The target is the hydrogenase maturation factor HypA from Thermoanaerobaculaceae.

Target sequence: MHETSIALEILKTSETVLAQHGGSRILRVKVAVGELSAVEPELLRYAWEAVTVGGPAEGSRLEVDFLPARQFCPTCGPVARAPGAWVPLCLSCGAPLLVEGGNELDLVQVEFEVDGEKP

Starting nanobody, numbered sequentially along its chain: EVQLAESGGGLVEPGGSLRLSCAASGRDVKIDRMGWGRQAPGKQRELVATITSGGGTDYVDSVKGRFTISRDNAKNTVYLQMNSLKPEDTAVYYCNADWWSGKRYTLFSWGQGTQVTVSS

Predicted complex (target, then binder):
Amino acid sequence: MHETSIALEILKTSETVLAQHGGSRILRVKVAVGELSAVEPELLRYAWEAVTVGGPAEGSRLEVDFLPARQFCPTCGPVARAPGAWVPLCLSCGAPLLVEGGNELDLVQVEFEVDGEKP
Amino acid sequence: EVQLAESGGGLVEPGGSLRLSCAASGRDVKIDRMGWGRQAPGKQRELVATITSGGGTDYVDSVKGRFTISRDNAKNTVYLQMNSLKPEDTAVYYCNADWWSGKRYTLFSWGQGTQVTVSS
Repeated sequence: MHETSIALEILKTSETVLAQHGGSRILRVKVAVGELSAVEPELLRYAWEAVTVGGPAEGSRLEVDFLPARQFCPTCGPVARAPGAWVPLCLSCGAPLLVEGGNELDLVQVEFEVDGEKP
Repeated sequence: EVQLAESGGGLVEPGGSLRLSCAASGRDVKIDRMGWGRQAPGKQRELVATITSGGGTDYVDSVKGRFTISRDNAKNTVYLQMNSLKPEDTAVYYCNADWWSGKRYTLFSWGQGTQVTVSS
């Protein structure tokens, strides 16, 4: 249900964009999803197939960019980390690390079809 | 597909200036509107400035009078001149473009971003 609700939100936004630009059919939608959002990308893609049936996005592809959360040191700046690996302290100076990002749910790109070329 | 390549970011003191540039390239595409967005830590990405192929510009209020967008249509390159920089301008700056390929229109093609940091 979590992924289904998110897919419906993405669809609503995508259809609004389609209407605002006079598009006839959505071909592809790209979203960025953060590591901390608790969204499973594969389940989100399956939910997309279900919620788009019968509408202008039916048959469209949902592309999902998975964005890891970032850690940074207030003194030393950003810290490289492996996805899923959490480091509590900066390896350079020992300061506690802060967390940035990971809560993204963003509509990044929409590709749609229109009649003729727009000027 | 369109590829966007940003450059010009860096660390600058308050009151300083930076010039960002972004080249758009792609096979069999017609670049339409270009622009810049930014994303500060913990915030949603926001559009900062846009420019049409005919040269019409629009800016978010917080940068009016300080930032200037321009483009070179022959090179499909967009520029952002950022003057009188403030700490609140600190963000990753993303180039964006809309474009045609045949009957297909793509909104919100974004680059990978360039960091701008304003601090003393």

Every structure and every effect on binding described here came from computer prediction, not from measurement.

The first variant put leucine in place of Gly102, a residue in the binder's CDR3 loop with no steady target contact. The edit likely disfavored complex formation, and the variant had no reliable pose. Lost contacts cannot explain this, but glycine allows backbone angles that leucine resists, and the loop may have needed them. The starting design remained the incumbent.

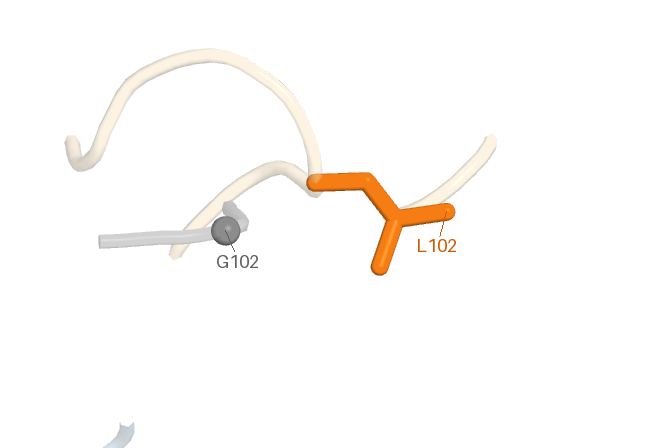
Leucine in place of Gly102, laid onto the earlier pose, with the old side chain gray, the new one orange and no target residue (blue in these close-ups) near enough to draw. Dashes in these pictures mark polar contacts in a single prediction; the discussion ignores those that don't recur across predictions.

Next came glutamine in place of Gly102, together with tryptophan in place of Tyr105, which lay against the target's Phe112 and shared a backbone hydrogen bond with it. In the computational screen, the pair was predicted to weaken binding. No dependable pose emerged, and the variant was dropped. Losing the glycine may have been enough, so this says little about the tryptophan.

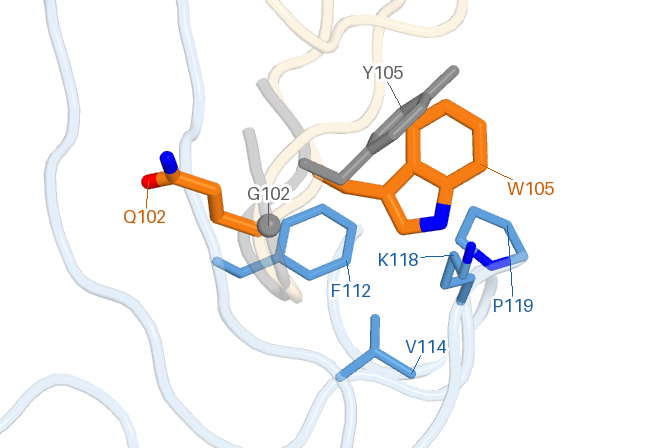
Gln102 and Trp105 with the target's Phe112, Val114, Lys118 and Pro119.

Glycine was then tried in place of CDR3's Arg104, which rested on the target's Leu27 and formed a salt bridge with Glu111. With this edit, the complex was expected to form less readily, and its arrangement became uncertain. Glycine removes the side chain and loosens the backbone, and either could have unsettled the loop. Arginine stayed.

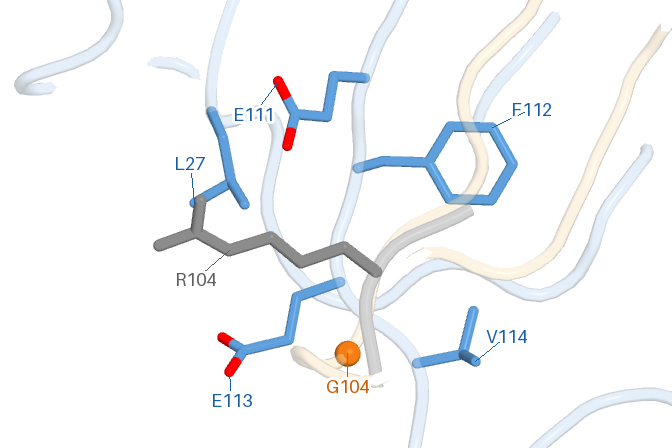
Glycine in place of Arg104, laid onto the earlier pose near the target's Leu27, Glu111 and Phe112.

Another variant had aspartate in place of Arg104 and asparagine in place of Asp32, a CDR1 residue that only grazed the target's Pro119. Together they likely disfavored complex formation, and neither was kept. The model could not settle on a pose. Aspartate would plausibly be repelled by the target's Glu111, though its effect cannot be separated from the asparagine's.

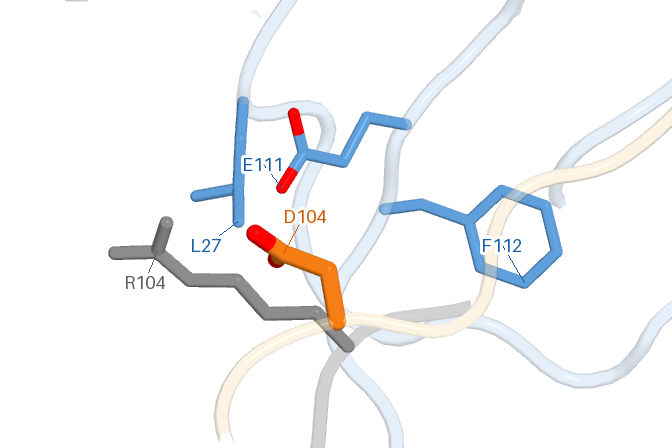
Aspartate in place of Arg104, laid onto the earlier pose near the target's Leu27, Glu111 and Phe112.

Tryptophan in place of Arg104 exchanged the partner of the target's Leu27 and Glu111 for a large, uncharged ring. It was predicted to leave binding about unchanged. The binder adopted a different pose, with the ring against the target's Arg28, Gln109, Val110 and Glu111. That broad contact may have made up for the salt bridge, but the incumbent held.

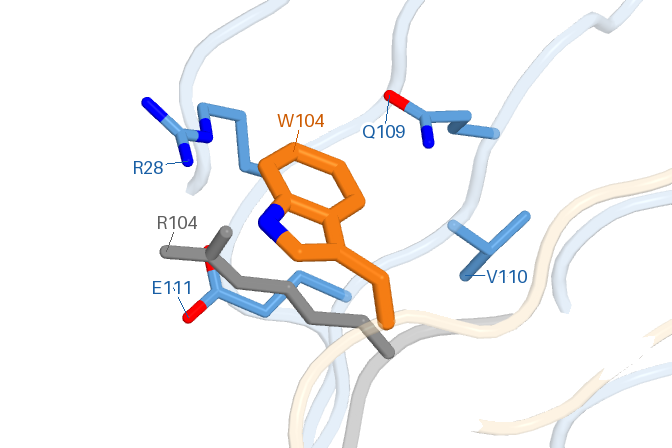
Tryptophan in place of Arg104 near the target's Arg28, Gln109, Val110 and Glu111, with the old binder laid onto the new pose.

Glycine in place of Arg104 returned, now with proline in place of Thr106, a CDR3 residue that touched the target's Gln109. The complex was expected to form less readily, and no trustworthy pose was found. Proline lacks the backbone NH used in strand pairing, but the glycine had already been unfavorable alone, so the proline's share is unknown. Both were discarded.

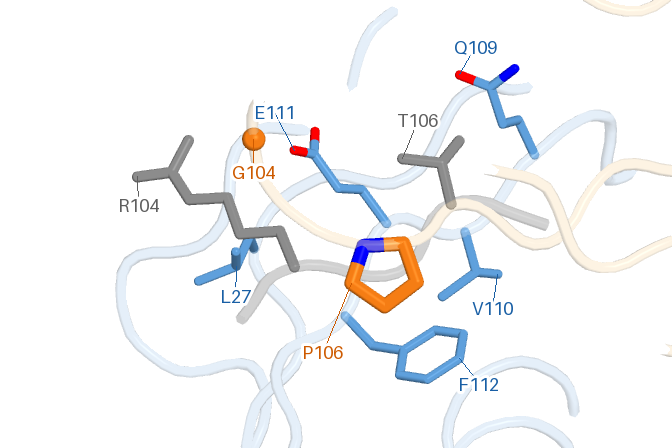
Gly104 and Pro106 with the target's Leu27, Gln109, Val110, Glu111 and Phe112.

The next variant carried glutamate in place of Arg33 in CDR1 and isoleucine in place of Leu107 in CDR3. Arg33 had no steady target contact, while the leucine lay against the target's His21 and Phe112 and made a backbone hydrogen bond with Val110. The pair likely favored complex formation, and this became the incumbent. Ile107 kept the hydrogen bond and now touched the target's helix at Val17, while Glu33 still had no regular partner. Isoleucine's branched side chain suits an extended backbone, which may have helped, but neither edit can be credited alone.

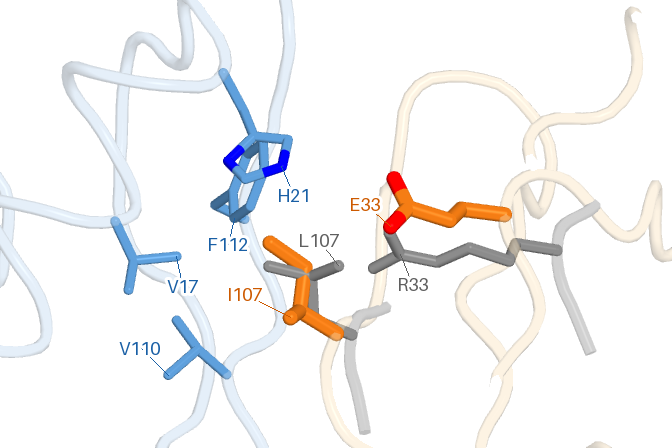
Glu33 and Ile107 with the target's Val17, His21, Val110 and Phe112.

Leucine then went in place of CDR3's Asp98, which had no lasting contact with the target. The screen predicted weaker binding, and aspartate stayed. Leu98 reached the target's His21 and the binder's Trp110 met the target's Leu107, but the pose shifted. The binder's Trp100 left Val114, and the backbone hydrogen bonds from Lys103 to Val114 and from Ile107 to Val110 disappeared. The new packing apparently did not repay those losses.

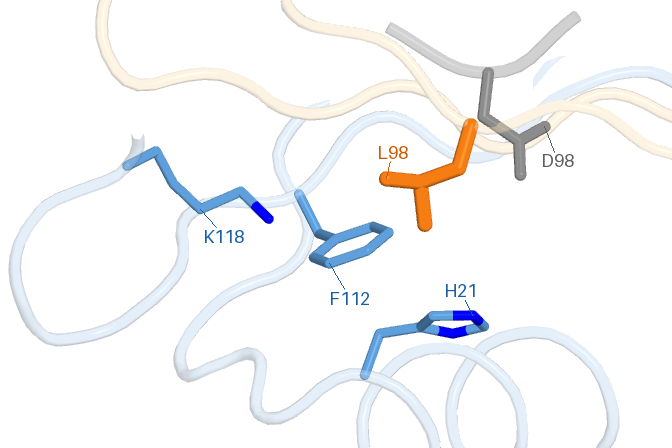
Leucine in place of Asp98 with the target's His21, Phe112 and Lys118.

Threonine was tried in place of Arg104, which still lay against the target's Leu27 and Glu111 and paired with the latter's charge. The complex was expected to form about as readily. Threonine kept only the Leu27 contact, suggesting that the salt bridge was dispensable in this pose. The incumbent was unchanged.

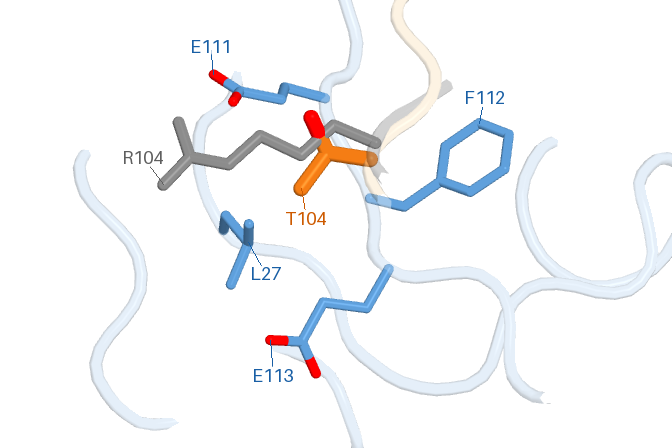
Threonine in place of Arg104 with the target's Leu27, Glu111, Phe112 and Glu113.

Leucine in place of Thr106 put a larger, nonpolar side chain on a residue that had touched only the target's Gln109. It likely favored complex formation and was carried forward. The pose shifted, and Leu106 settled against the target's His21, Phe112 and Val114, with a backbone hydrogen bond to Phe112. Covering this largely hydrophobic patch was probably the main benefit.

The rest of the binder adjusted too. Glu1 gained a salt bridge with the target's Lys30, and Asp98 a hydrogen bond to His21. Lys103 switched its backbone partner from Val114 to Lys118, while Arg104 left Leu27 and Glu111.

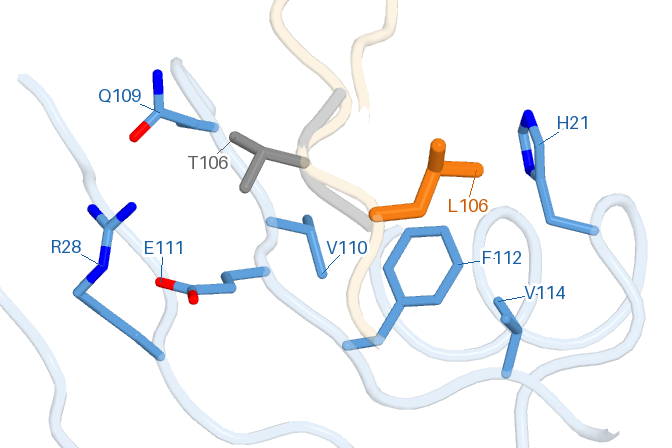
Leucine in place of Thr106 with target residues including His21, Gln109, Phe112 and Val114.

Serine in place of Leu106 put a small polar group at that same His21, Phe112 and Val114 patch. It was predicted to weaken binding greatly, and no reliable pose remained. Serine is probably too short and polar to cover this surface, which supports the idea that leucine anchored the loop. Leucine stayed.

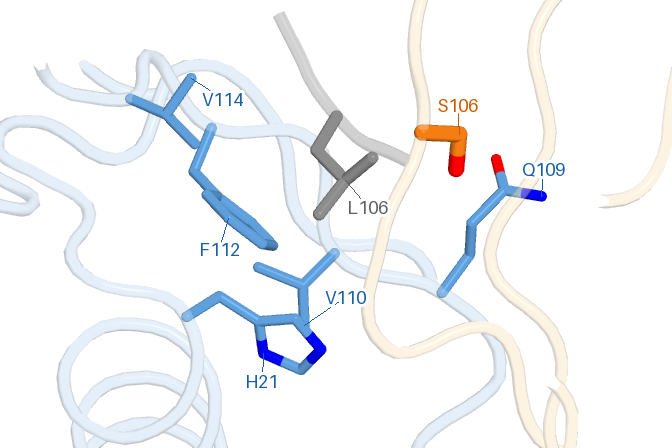
Serine in place of Leu106, laid onto the earlier pose near the target's His21, Phe112 and Val114.

Methionine was next put in place of CDR3's Ser109, which hydrogen bonded to the backbone of the target's Val108. The complex was expected to form about as readily, so serine was retained. Methionine lay against the target's Val108 and Gln109, and the binder's Trp100 picked up Glu117. Packing seems to have been an even trade for the hydrogen bond.

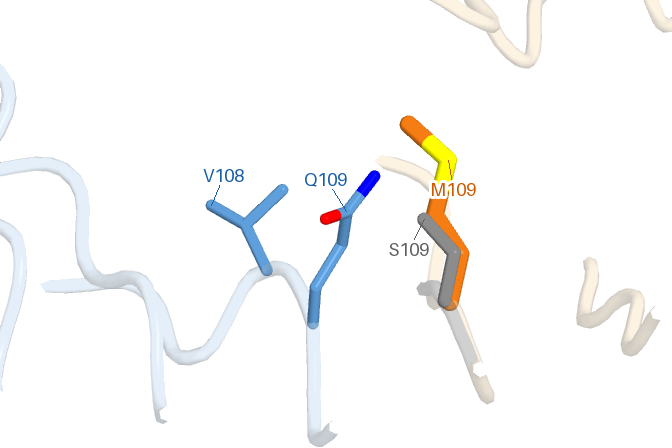
Methionine in place of Ser109 with the target's Val108 and Gln109.

Aspartate in place of Ser109 brought a negative charge to the same spot beside the target's Val108. It likely disfavored complex formation strongly and was not kept. Aspartate touched and hydrogen bonded to the target's Gln109 instead, and the binder's Arg104 gained contact with Glu117. Since methionine had been tolerated without serine's hydrogen bond, the likelier problem was the cost of partly burying a charge.

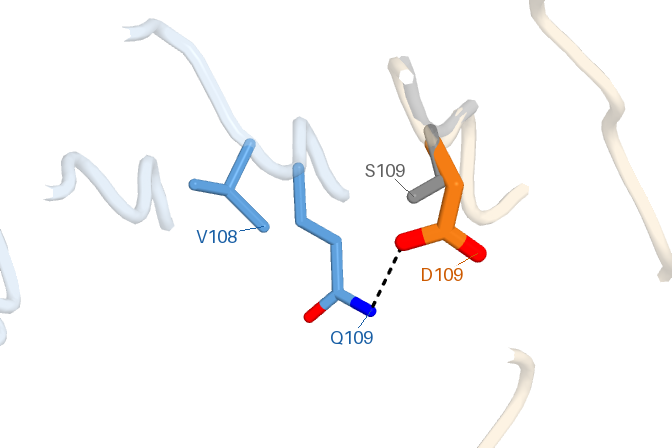
Aspartate in place of Ser109 with the target's Val108 and Gln109.

The following variant combined glycine in place of Arg104 with threonine in place of Leu106. By now the arginine shared a backbone hydrogen bond with the target's Val114, while the leucine covered His21, Phe112 and Val114. Binding was predicted to be much weaker, and the incumbent stood. Gly104 only brushed the target's Glu113, and Thr106 held on to Phe112 alone, backbone bond included. The binder's Tyr105 gained Glu111, but Trp100 lost Val114, Lys103 lost its bond to Lys118, and Glu1 its salt bridge. A looser loop and a smaller anchor may both have contributed.

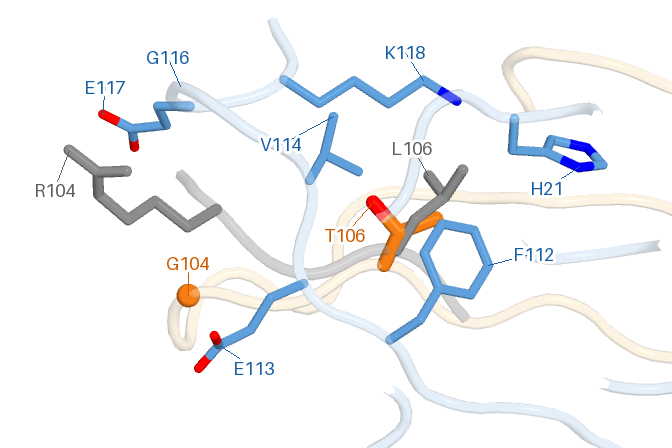
Gly104 and Thr106 with the target's His21, Phe112, Glu113 and Val114.

Isoleucine was then tried in place of Arg104, again at the backbone link to the target's Val114. The complex was expected to form far less readily. Isoleucine kept that link and touched the target's Glu113, while the binder's Ser109 moved its hydrogen bond from Val108 to Gln109. These contacts do not readily explain so large a drop. Uncharged residues had been tolerated here before the pose shifted, but arginine may have better suited the new surroundings near the acidic Glu113 and Glu117. It was retained.

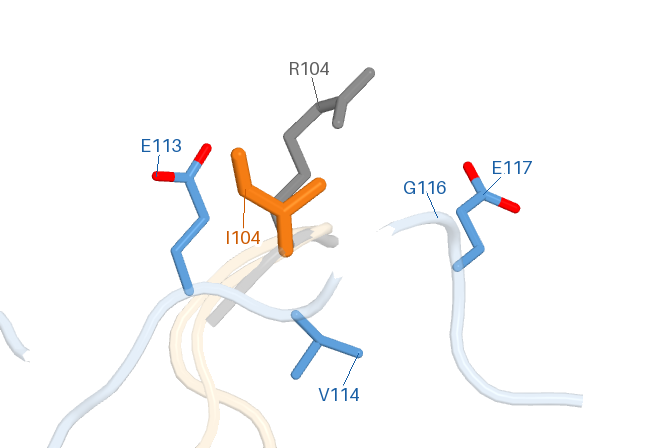
Isoleucine in place of Arg104 with the target's Glu113, Val114, Gly116 and Glu117.

Leucine in place of the binder's Ile107 restored the starting residue at a position that now lay against the target's Gln109 and Glu111. This likely disfavored complex formation strongly, and isoleucine stayed. Leucine touched the same residues, although the binder's Ser109 lost its hydrogen bond to Val108. The contacts offer little explanation for the size of the effect.

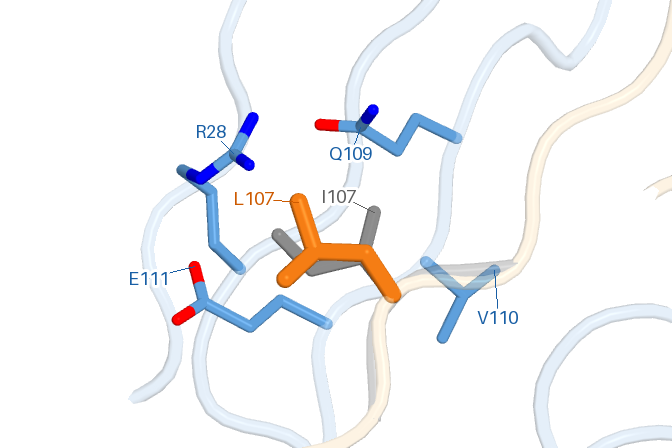
Leucine in place of Ile107 with the target's Arg28, Gln109, Val110 and Glu111.

Leucine in place of Asp98 was tried again, with the aspartate now hydrogen bonded to the target's His21. The screen predicted stronger binding, and the variant became the incumbent. Leu98 lay against both His21 and Phe112. The binder's Trp100 and Lys103 gained contact with Glu117 and Ser101 hydrogen bonded to Glu111, while Leu106 gave up His21 and Glu1 lost its salt bridge. The pose adopted with Leu106 had probably positioned residue 98 to join the hydrophobic patch, which would explain why the same edit had been unfavorable earlier.

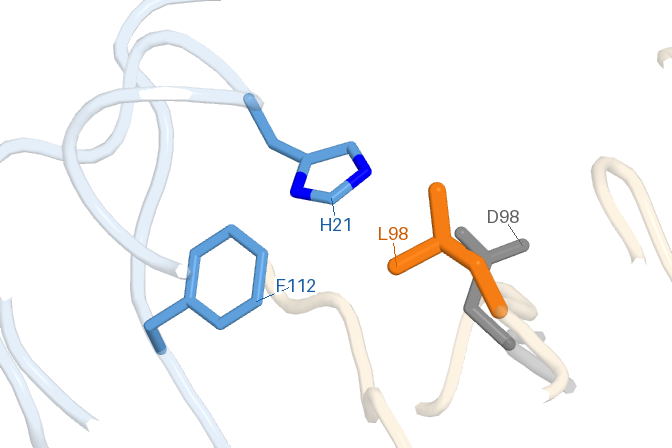
Leucine in place of Asp98 with the target's His21 and Phe112.

With Leu98 present, leucine was again put in place of the binder's Ile107, which still rested on the target's Gln109 and Glu111. The complex was expected to form about as readily, and the incumbent held. Leucine kept both contacts, while the binder's Ser109 traded its bond to Val108 and its packing against Gln109 for a hydrogen bond to Gln109. The firmer hydrophobic anchor may have made position 107 more forgiving.

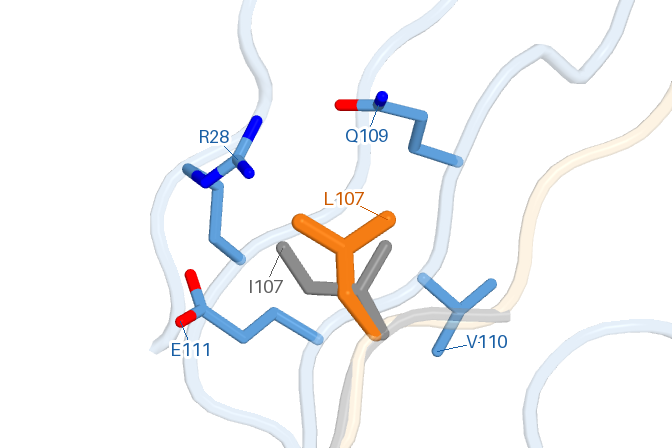
Leucine in place of Ile107, in the design carrying Leu98, with the target's Arg28, Gln109, Val110 and Glu111.

The best design overall carried Glu33, Leu98, Leu106 and Ile107. It was predicted to bind far better than the starting nanobody, with a confidently modelled interface.

Final sequence: EVQLAESGGGLVEPGGSLRLSCAASGRDVKIDEMGWGRQAPGKQRELVATITSGGGTDYVDSVKGRFTISRDNAKNTVYLQMNSLKPEDTAVYYCNALWWSGKRYLIFSWGQGTQVTVSS

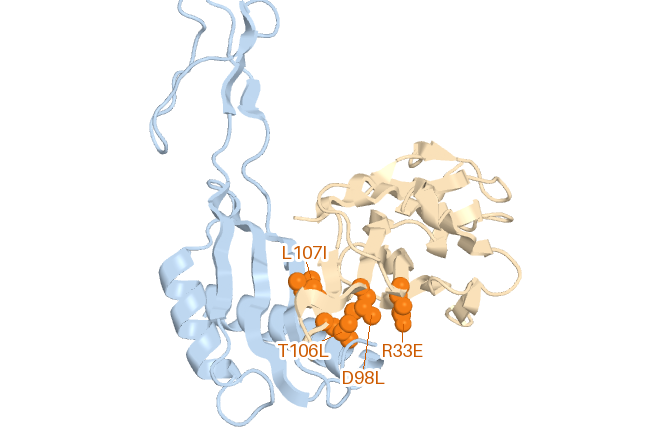
The whole final complex, with the target pale blue, the binder pale orange and side chains that differ from the start as orange spheres.

For this target, the predictions favor an extended CDR3 running along HypA's strand and the loop beyond it. Backbone hydrogen bonds joined the binder's Trp110, Phe108, Leu106, Arg104 and Lys103 to the target's Val108, Val110, Phe112, Val114 and Lys118, respectively. The clearest side-chain preference was for nonpolar bulk over the target's His21, Phe112 and Val114, supplied by leucine at 106 and, once that was present, at 98. Aromatic residues, never varied alone, completed the packing: Trp100 on the target's Val114 and Glu117 to Pro119, Tyr105 on Leu27 and Glu113, and Phe108 and the framework's Trp110 against the helix around Val17.

Elsewhere in the binder, the predictions favor glycine at 102 and arginine at 104, where it ended in a salt bridge with the target's Glu117. They allow neutral serine or methionine at 109, and isoleucine is the safer choice at 107. They argue against a small polar residue at 106, aspartate at 109, and glycine or, in the later pose, isoleucine at 104. Several of these preferences changed with the surrounding residues, so an edit rejected in one pose may deserve another try once the loop has moved.